# Nanobody design review: a PqqD family peptide chaperone

The target was the HPr-rel-A system PqqD family peptide chaperone from Oxalobacteraceae.

Target sequence: MKWRAIAGGSSMRNWGDEYVVYNPLSGDSHLLGLAGGQILLKLQQAPLDSKALMEQLATDWQFDSEQDAIAQIDALLTDLGALALIERA

Starting nanobody, numbered sequentially along the chain: EVQLVESGGGLVQPGGSLRLSCAASGFDVGDDWISWVRQAPGKGLEWIGRIPDDGRTKYNPSLKSLVTISRDNSKNTLYLQMNSLRAEDTATYYCAKLTGKRTGDDFLGGFDYWGQGTTVTVSS

The predicted pose of the binder on its target:
């Protein structure tokens, strides 16, 4: 299942491992950690599913297994969707 | 009702120090994630740092040597100590309560409650 960033995207800035994200559609601001921020940056470029995200983030992330990585990414995708920052593609 | 009230701003000379306060009501500062942010006139929001419920503070790397976030749970108050102030530190300073969720070492949340801000002017 693919996800995509909201239409028009969100404004994102990071300071170290913390991302501040502004959603122009809702007017809300968010604080995201490194993993959530990196996922959102990738989805701003193209719709992706959790496996594609895992493959693109593998060089930056360290996981014990692919199944653990996919499970963590799926949890983060669900949470980002609940924040209205991404939607199902 | 959740409220955050910033205070301690004012006029200060370059090189000076200032401590800002964020008095909280309606929640315990020790139980939540709280962030300091600032906005210079005509500019976007700049993140200063945050203190989570476990007290493991993180800072904007460019400000880390100049600022310290602390809290006093008995007074339900968060502090921002600022040192070696420069003209570019002129801004309105806000504290904001985050509402969100921790997943592993990551956090995802919204800046749901804001104070009115306190203005710091650094000028000779």
């Amino acid at each position: 299942m693919k996800w995509r960033a909201i239409a028009g995207g969100s404004s994102m800035r990071n300071w170290g491992d913390e991302y501040v994200v502004y959603n122009p559609l809702s007017g809300d601001s968010h604080l995201l950690g490194l993993a959530g921020g990196q996922i959102l940056l990738k989805l701003q470029q193209a719709p992706l599913d959790s496996k594609a995200l895992m493959e693109q983030l593998a060089t930056d992330w360290q996981f014990d297994s692919e199944q653990d990585a996919i499970a963590q990414i799926d949890a983060l995708l669900t949470d980002l969707g609940a924040l209205a920052l991404i939607e199902r593609a | 009702e959740v409220q955050l009230v910033e205070s301690g701003g004012g006029l200060v000379q370059p090189g000076g120090s200032l401590r800002l306060s964020c008095a909280a009501s309606g929640f315990d500062v020790g139980d939540d994630w709280i962030s300091w942010v600032r906005q210079a006139p005509g500019k976007g929001l700049e993140w200063i740092g945050r203190i989570p419920d476990d007290g493991r503070t993180k800072y904007n790397p460019s400000l880390k040597s100049l600022v310290t976030i602390s809290r006093d749970n008995s007074k339900n108050t968060l502090y921002l100590q600022m040192n070696s102030l420069r003209a570019e530190d002129t801004a309105t300073y806000y504290c904001a309560k985050l509402t969100g969720k921790r997943t592993g070492d990551d956090f995802l949340g919204g800046f749901d409650y804001w104070g009115q801000g306190t203005t710091v002017t650094v000028s000779s």

Every structure and binding outcome here came from computation, not experiment.

## CDR3 against the target's helices

Lys101Thr/Thr103Tyr/Leu108Ile reduced predicted binding relative to the starting nanobody, the first template. In that template, Lys101 formed a salt bridge with target Asp79, Thr103 hydrogen-bonded to the same residue, and Leu108 sat among target Leu32, Leu76, Leu80 and Leu83. The variant had no reliable pose. Losing the charge pair may have mattered, but no mutation was isolated.

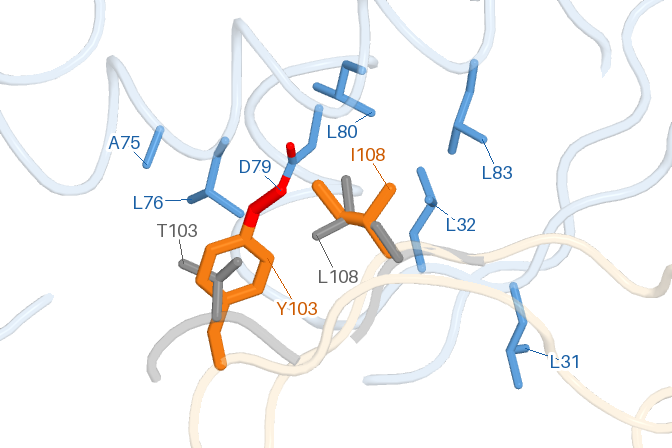
Leu108Ile and Thr103Tyr near target Leu76, Asp79 and Leu83, with old side chains gray, new ones orange and target residues blue. These views use one predicted model apiece and draw its polar contacts as dashes; a bond that most other predictions lack is treated as absent in the text.

For Asp106Tyr/Leu108Phe/Gly109Val, predicted affinity was severely compromised. Binder Asp106 had hydrogen-bonded to the target backbone from Gly33 to Gly36, at the start of a helix, and Gly109 had made a backbone hydrogen bond with target Leu31. The variant could not be placed with confidence, so crowding by the larger side chains was only a possible cause.

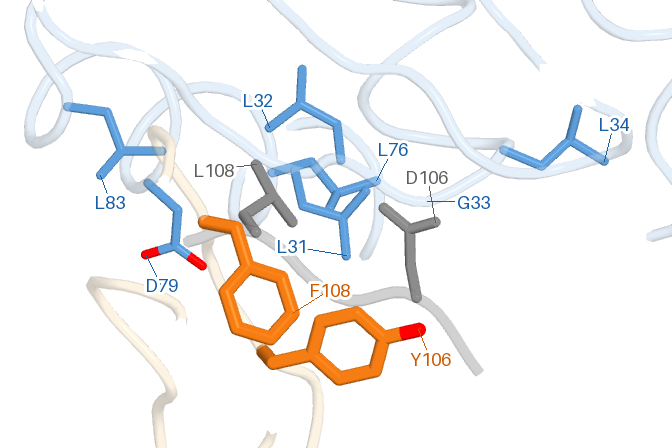
Leu108Phe and Asp106Tyr laid onto the template's pose, near target Leu32, Gly33 and Leu76.

With Asp106Asn alone, predicted affinity fell, and no dependable pose emerged. The exposed backbone NH groups at the start of a helix generally welcome a carboxylate, so the neutral amide may have been a poorer cap in this template.

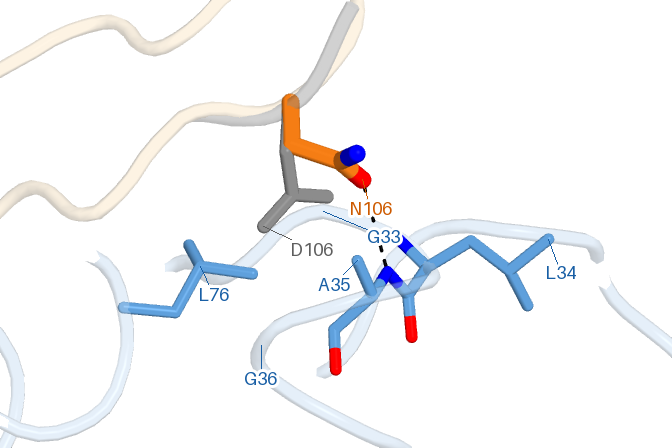
Asp106Asn beside target Gly33 to Gly36 and Leu76.

Given Asp106Ser instead, the binder was expected to bind less strongly. Its placement was again uncertain. Serine, short and uncharged, plausibly could not span the same stretch of target backbone.

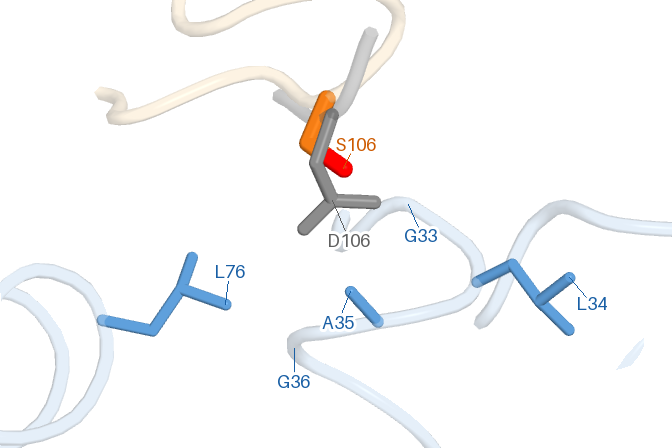
Asp106Ser laid onto the template's pose, beside target Gly33 to Gly36.

Asp106Glu was a probable improvement in modelled binding. Glutamate kept the hydrogen bonds to the target's Gly33 to Gly36 backbone and still lay against Gly33 and Ala35. The unchanged contacts did not explain the gain, though longer reach may have eased the geometry. This design became the template.

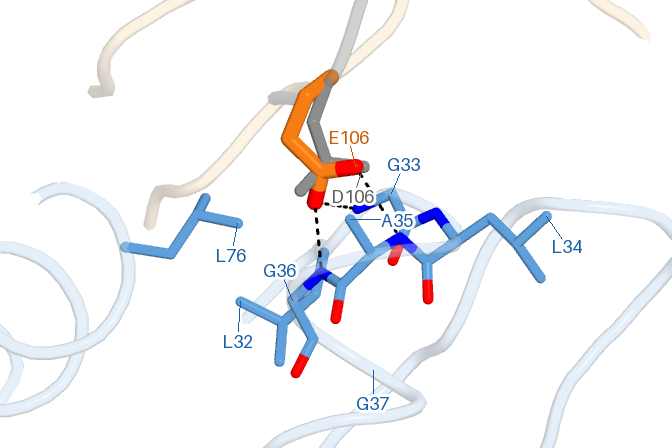
Asp106Glu with target Leu32 to Gly37 and Leu76.

## CDR3 along the target's strand

Glu106Ile/Gly110Gln/Phe111Met was predicted to be strongly affinity-lowering, and gave no trustworthy pose. Isoleucine could not supply glutamate's side-chain hydrogen bonds, and methionine replaced a ring that had rested on target Val20, Ser29, His30 and Leu31. Either loss, or the new glutamine, could have contributed.

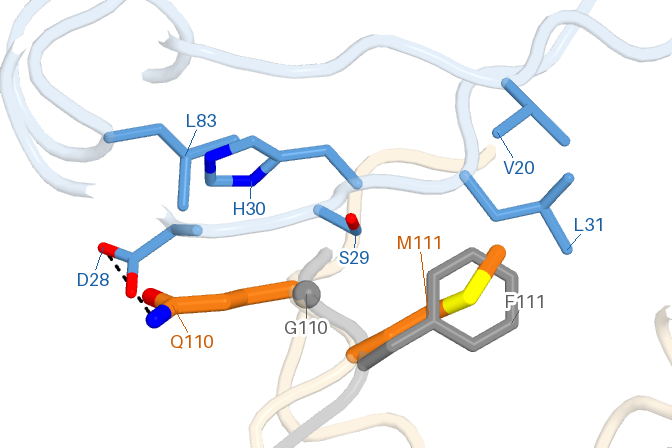
Phe111Met and Gly110Gln near target Val20 and Asp28 to Leu31.

Gly110Leu improved predicted binding over the template. Glycine had only grazed target Ser29 and His30, whereas leucine packed against Asp28 and His30. The added surface apparently outweighed two lost contacts, binder Phe107 with target Leu31 and binder Phe111 with target Val20. Leu110 was carried forward.

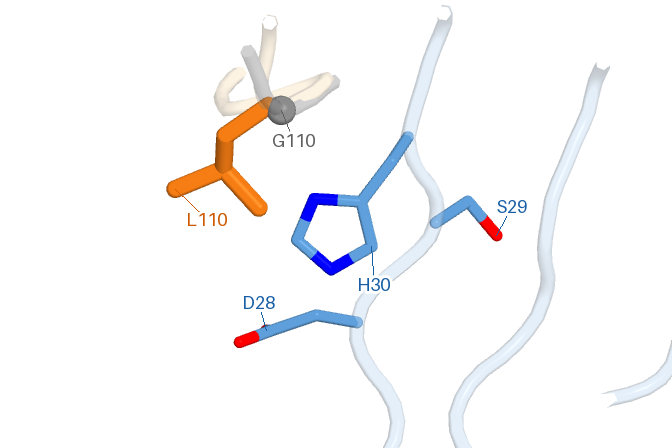
Gly110Leu beside target Asp28, Ser29 and His30.

The computed affinity of Leu108Lys/Gly109Asn was badly compromised. Binder Leu108 had touched target Leu32, Leu76 and Asp79, while the Gly109 backbone bonded to target His30 and Leu31. No convincing pose remained. A charge among leucines was a likely penalty, although the asparagine's effect could not be separated.

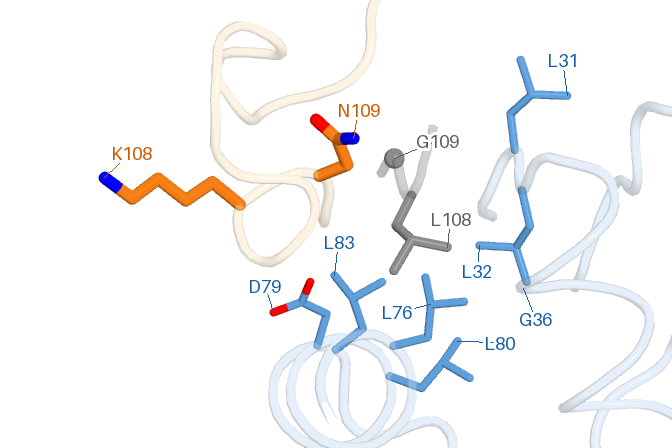
Leu108Lys and Gly109Asn laid onto the template's pose, near target Leu31, Leu32 and Leu76.

With Phe107Tyr, predicted affinity stayed about where it was. Tyrosine kept the backbone bond to target Gly33, added a hydrogen bond to Glu18 and packed against Glu18 and Leu31 to Gly33, while binder Glu106 lost its packing on Gly33. The extra contacts brought no clear benefit, and the template retained Phe107.

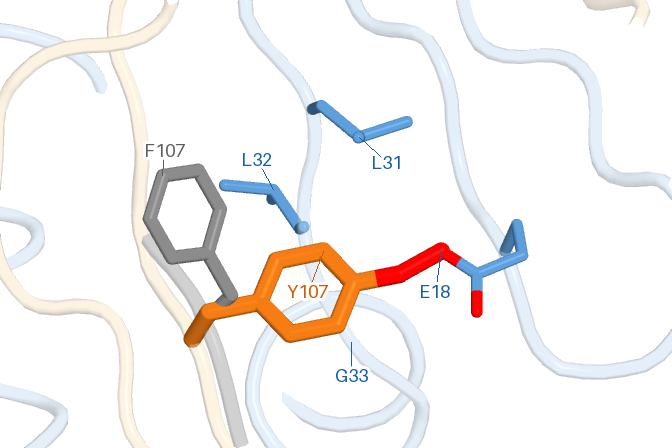
Phe107Tyr with target Glu18 and Leu31 to Gly33.

Carrying Phe111Ser, the binder was expected to bind far less strongly. Phenylalanine had covered target Ser29, His30 and Leu31 and made a backbone bond to Ser29. Serine could in principle keep that bond, yet the variant had no reliable pose, suggesting that side-chain bulk held this segment in place.

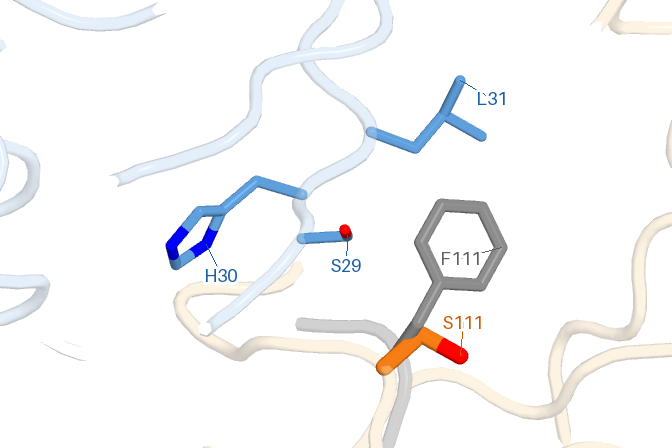
Phe111Ser laid onto the template's pose, beside target Ser29, His30 and Leu31.

## CDR1 and CDR3 across helix and strand

Ile34Met/Glu106Asn was a probable gain in computed affinity and became the template. Binder position 34, in CDR1, made no steady target contact before or after. Asn106 still touched target Ala35 and Leu76 and bonded to the Ala35 backbone, but lost glutamate's contacts with Gly33 and Gly36. These contacts did not explain the gain. Since asparagine had earlier fared worse than aspartate, either Met34 or the loop's new context with Leu110 may have mattered.

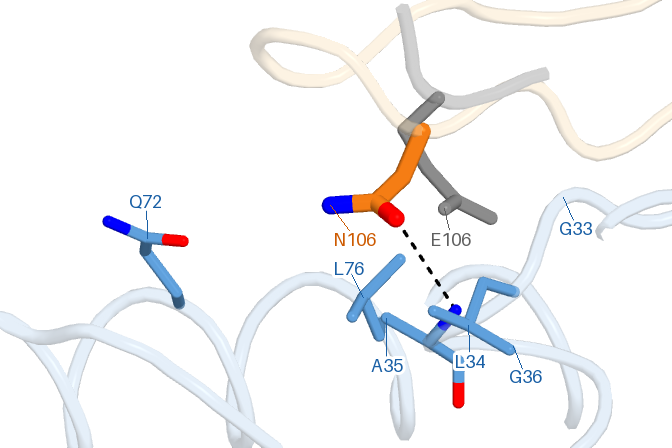
Glu106Asn near target Gly33 to Gly36, Gln72 and Leu76.

Thr103Tyr/Gly109Phe/Leu110Ser was modelled as affinity-enhancing, and all three mutations were carried forward. Tyr103 kept the hydrogen bond to target Asp79 and added packing along Ala75, Leu76 and Asp79. Phe109 retained the backbone bond to target Leu31 but not to His30, while Ser110 traded leucine's packing for a hydrogen bond to His30. Elsewhere, binder Trp33 reached target Leu31, Asn106 reached target Trp61, and Lys58 switched its salt bridge from target Glu18 to Asp17. The tyrosine's broader cover of the helix plausibly helped, but it had also appeared in the weaker first design and was never tested alone.

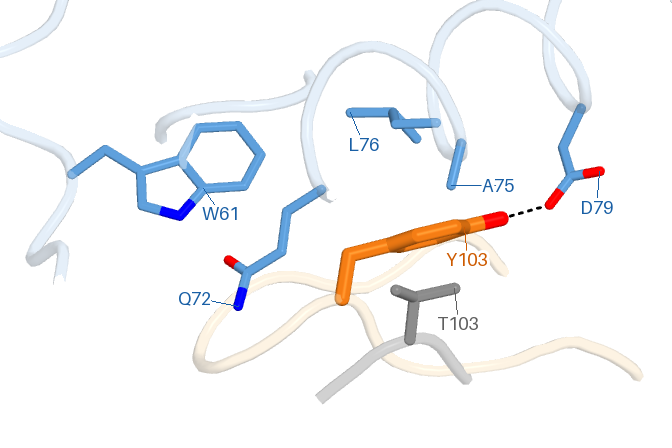
Thr103Tyr near target Ala75, Leu76 and Asp79.

Trp33Ile/Phe107Leu sharply reduced predicted binding. Ile33 lost tryptophan's contact with target Leu31, and Leu107 held on to target Gly33 but gave up Glu18, Leu31 and Leu32. Binder Arg50 and Leu98 also left Leu31. Uncovering that hydrophobic side chain probably cost more than the contacts regained at target Glu18 and Asp79 could repay.

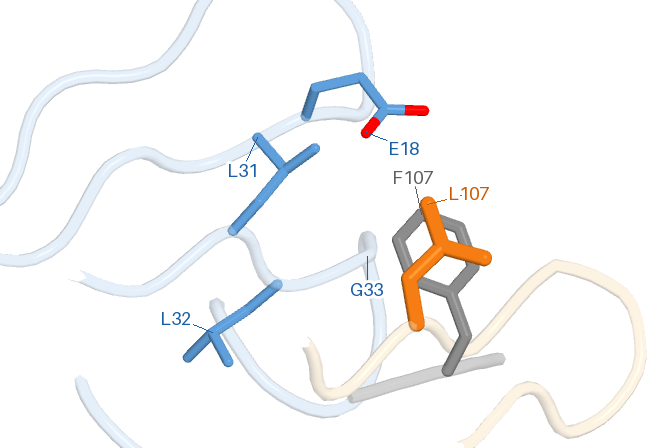
Phe107Leu with target Glu18 and Leu31 to Gly33.

For Phe111Leu, predicted affinity was essentially unaltered. Leucine kept the backbone bond and packing at target Ser29 but lost Val20, His30 and Leu31, while binder framework Trp47 gained target Ser29 and His30. Unlike serine, leucine seemed to offer enough hydrophobic bulk, perhaps with help from Trp47. The template kept Phe111.

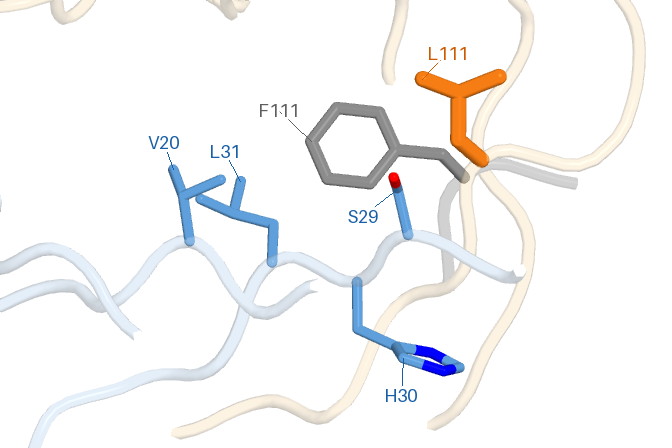
Phe111Leu near target Val20 and Ser29 to Leu31.

With Lys101His, modelled affinity fell. The salt bridge to target Asp79 dwindled to a glancing contact, probably because histidine is shorter and mostly uncharged. Binder Leu98 also lost target Leu31, and Asn106 lost target Trp61.

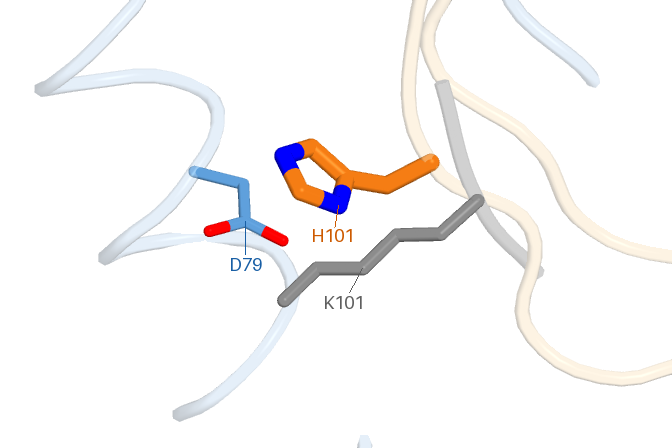
Lys101His beside target Asp79.

With Phe107Gln/Leu108Ile, the binder was expected to bind less strongly. Gln107 hydrogen-bonded to target Glu18 and kept the Gly33 backbone bond, but lost the ring's packing. Ile108 still touched the target's leucine cluster, though no longer Asp79, and binder Trp47 and Arg50 lost target Leu31. A polar bond seemed a poor exchange for aromatic packing, but isoleucine may have shared the blame.

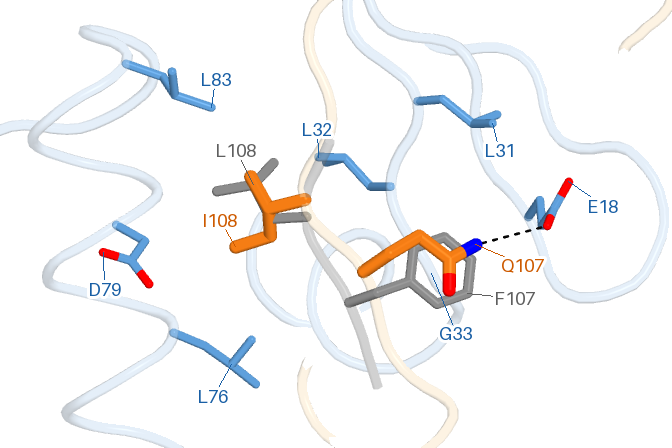
Leu108Ile and Phe107Gln near target Glu18, Leu31, Leu32 and Leu76.

## The whole interface

The best design was the template established by Thr103Tyr/Gly109Phe/Leu110Ser. It differed from the start by Ile34Met/Thr103Tyr/Asp106Asn/Gly109Phe/Gly110Ser, had a confidently modelled interface, and was predicted to bind far better.

Final sequence: EVQLVESGGGLVQPGGSLRLSCAASGFDVGDDWMSWVRQAPGKGLEWIGRIPDDGRTKYNPSLKSLVTISRDNSKNTLYLQMNSLRAEDTATYYCAKLTGKRYGDNFLFSFDYWGQGTTVTVSS

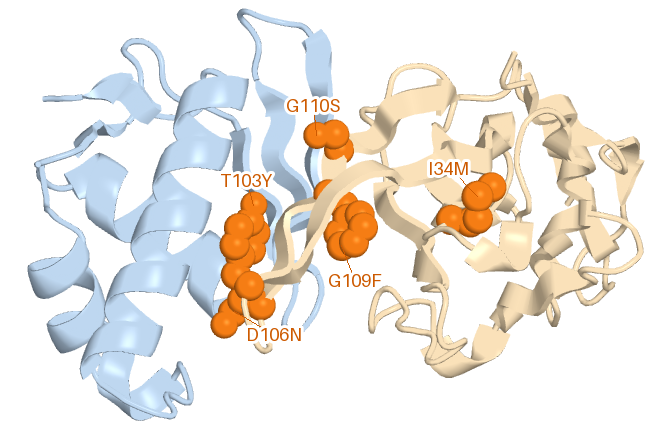
The final complex, with the target pale blue, the binder pale orange and side chains that differ from the start as orange spheres.

The predictions favored a CDR3 whose backbone at positions 107, 109 and 111 paired with target Gly33, Leu31 and Ser29. Around those bonds they favored an aromatic ring at binder 107, leucine at 108 in the target's leucine cluster, and phenylalanine or leucine at 111. Position 109 did not need glycine, and 110 could engage target His30 through leucine or serine. Binder Trp33 helped cover target Leu31, while the framework contacts around target Trp15 were never tested by mutation.

Against the helices, the best combination was a positive Lys101 for target Asp79, Tyr103 alongside it, and a hydrogen-bond acceptor at 106 for the backbone near target Ala35. Glutamate beat aspartate there, and asparagine did well only in later designs carrying Met34. The predictions argued directly against histidine at 101 and serine at 106 or 111. On the less certain evidence of combined mutations, they also disfavored replacing Leu108, putting isoleucine or tyrosine at 106, and stripping the aromatic rings from around target Leu31.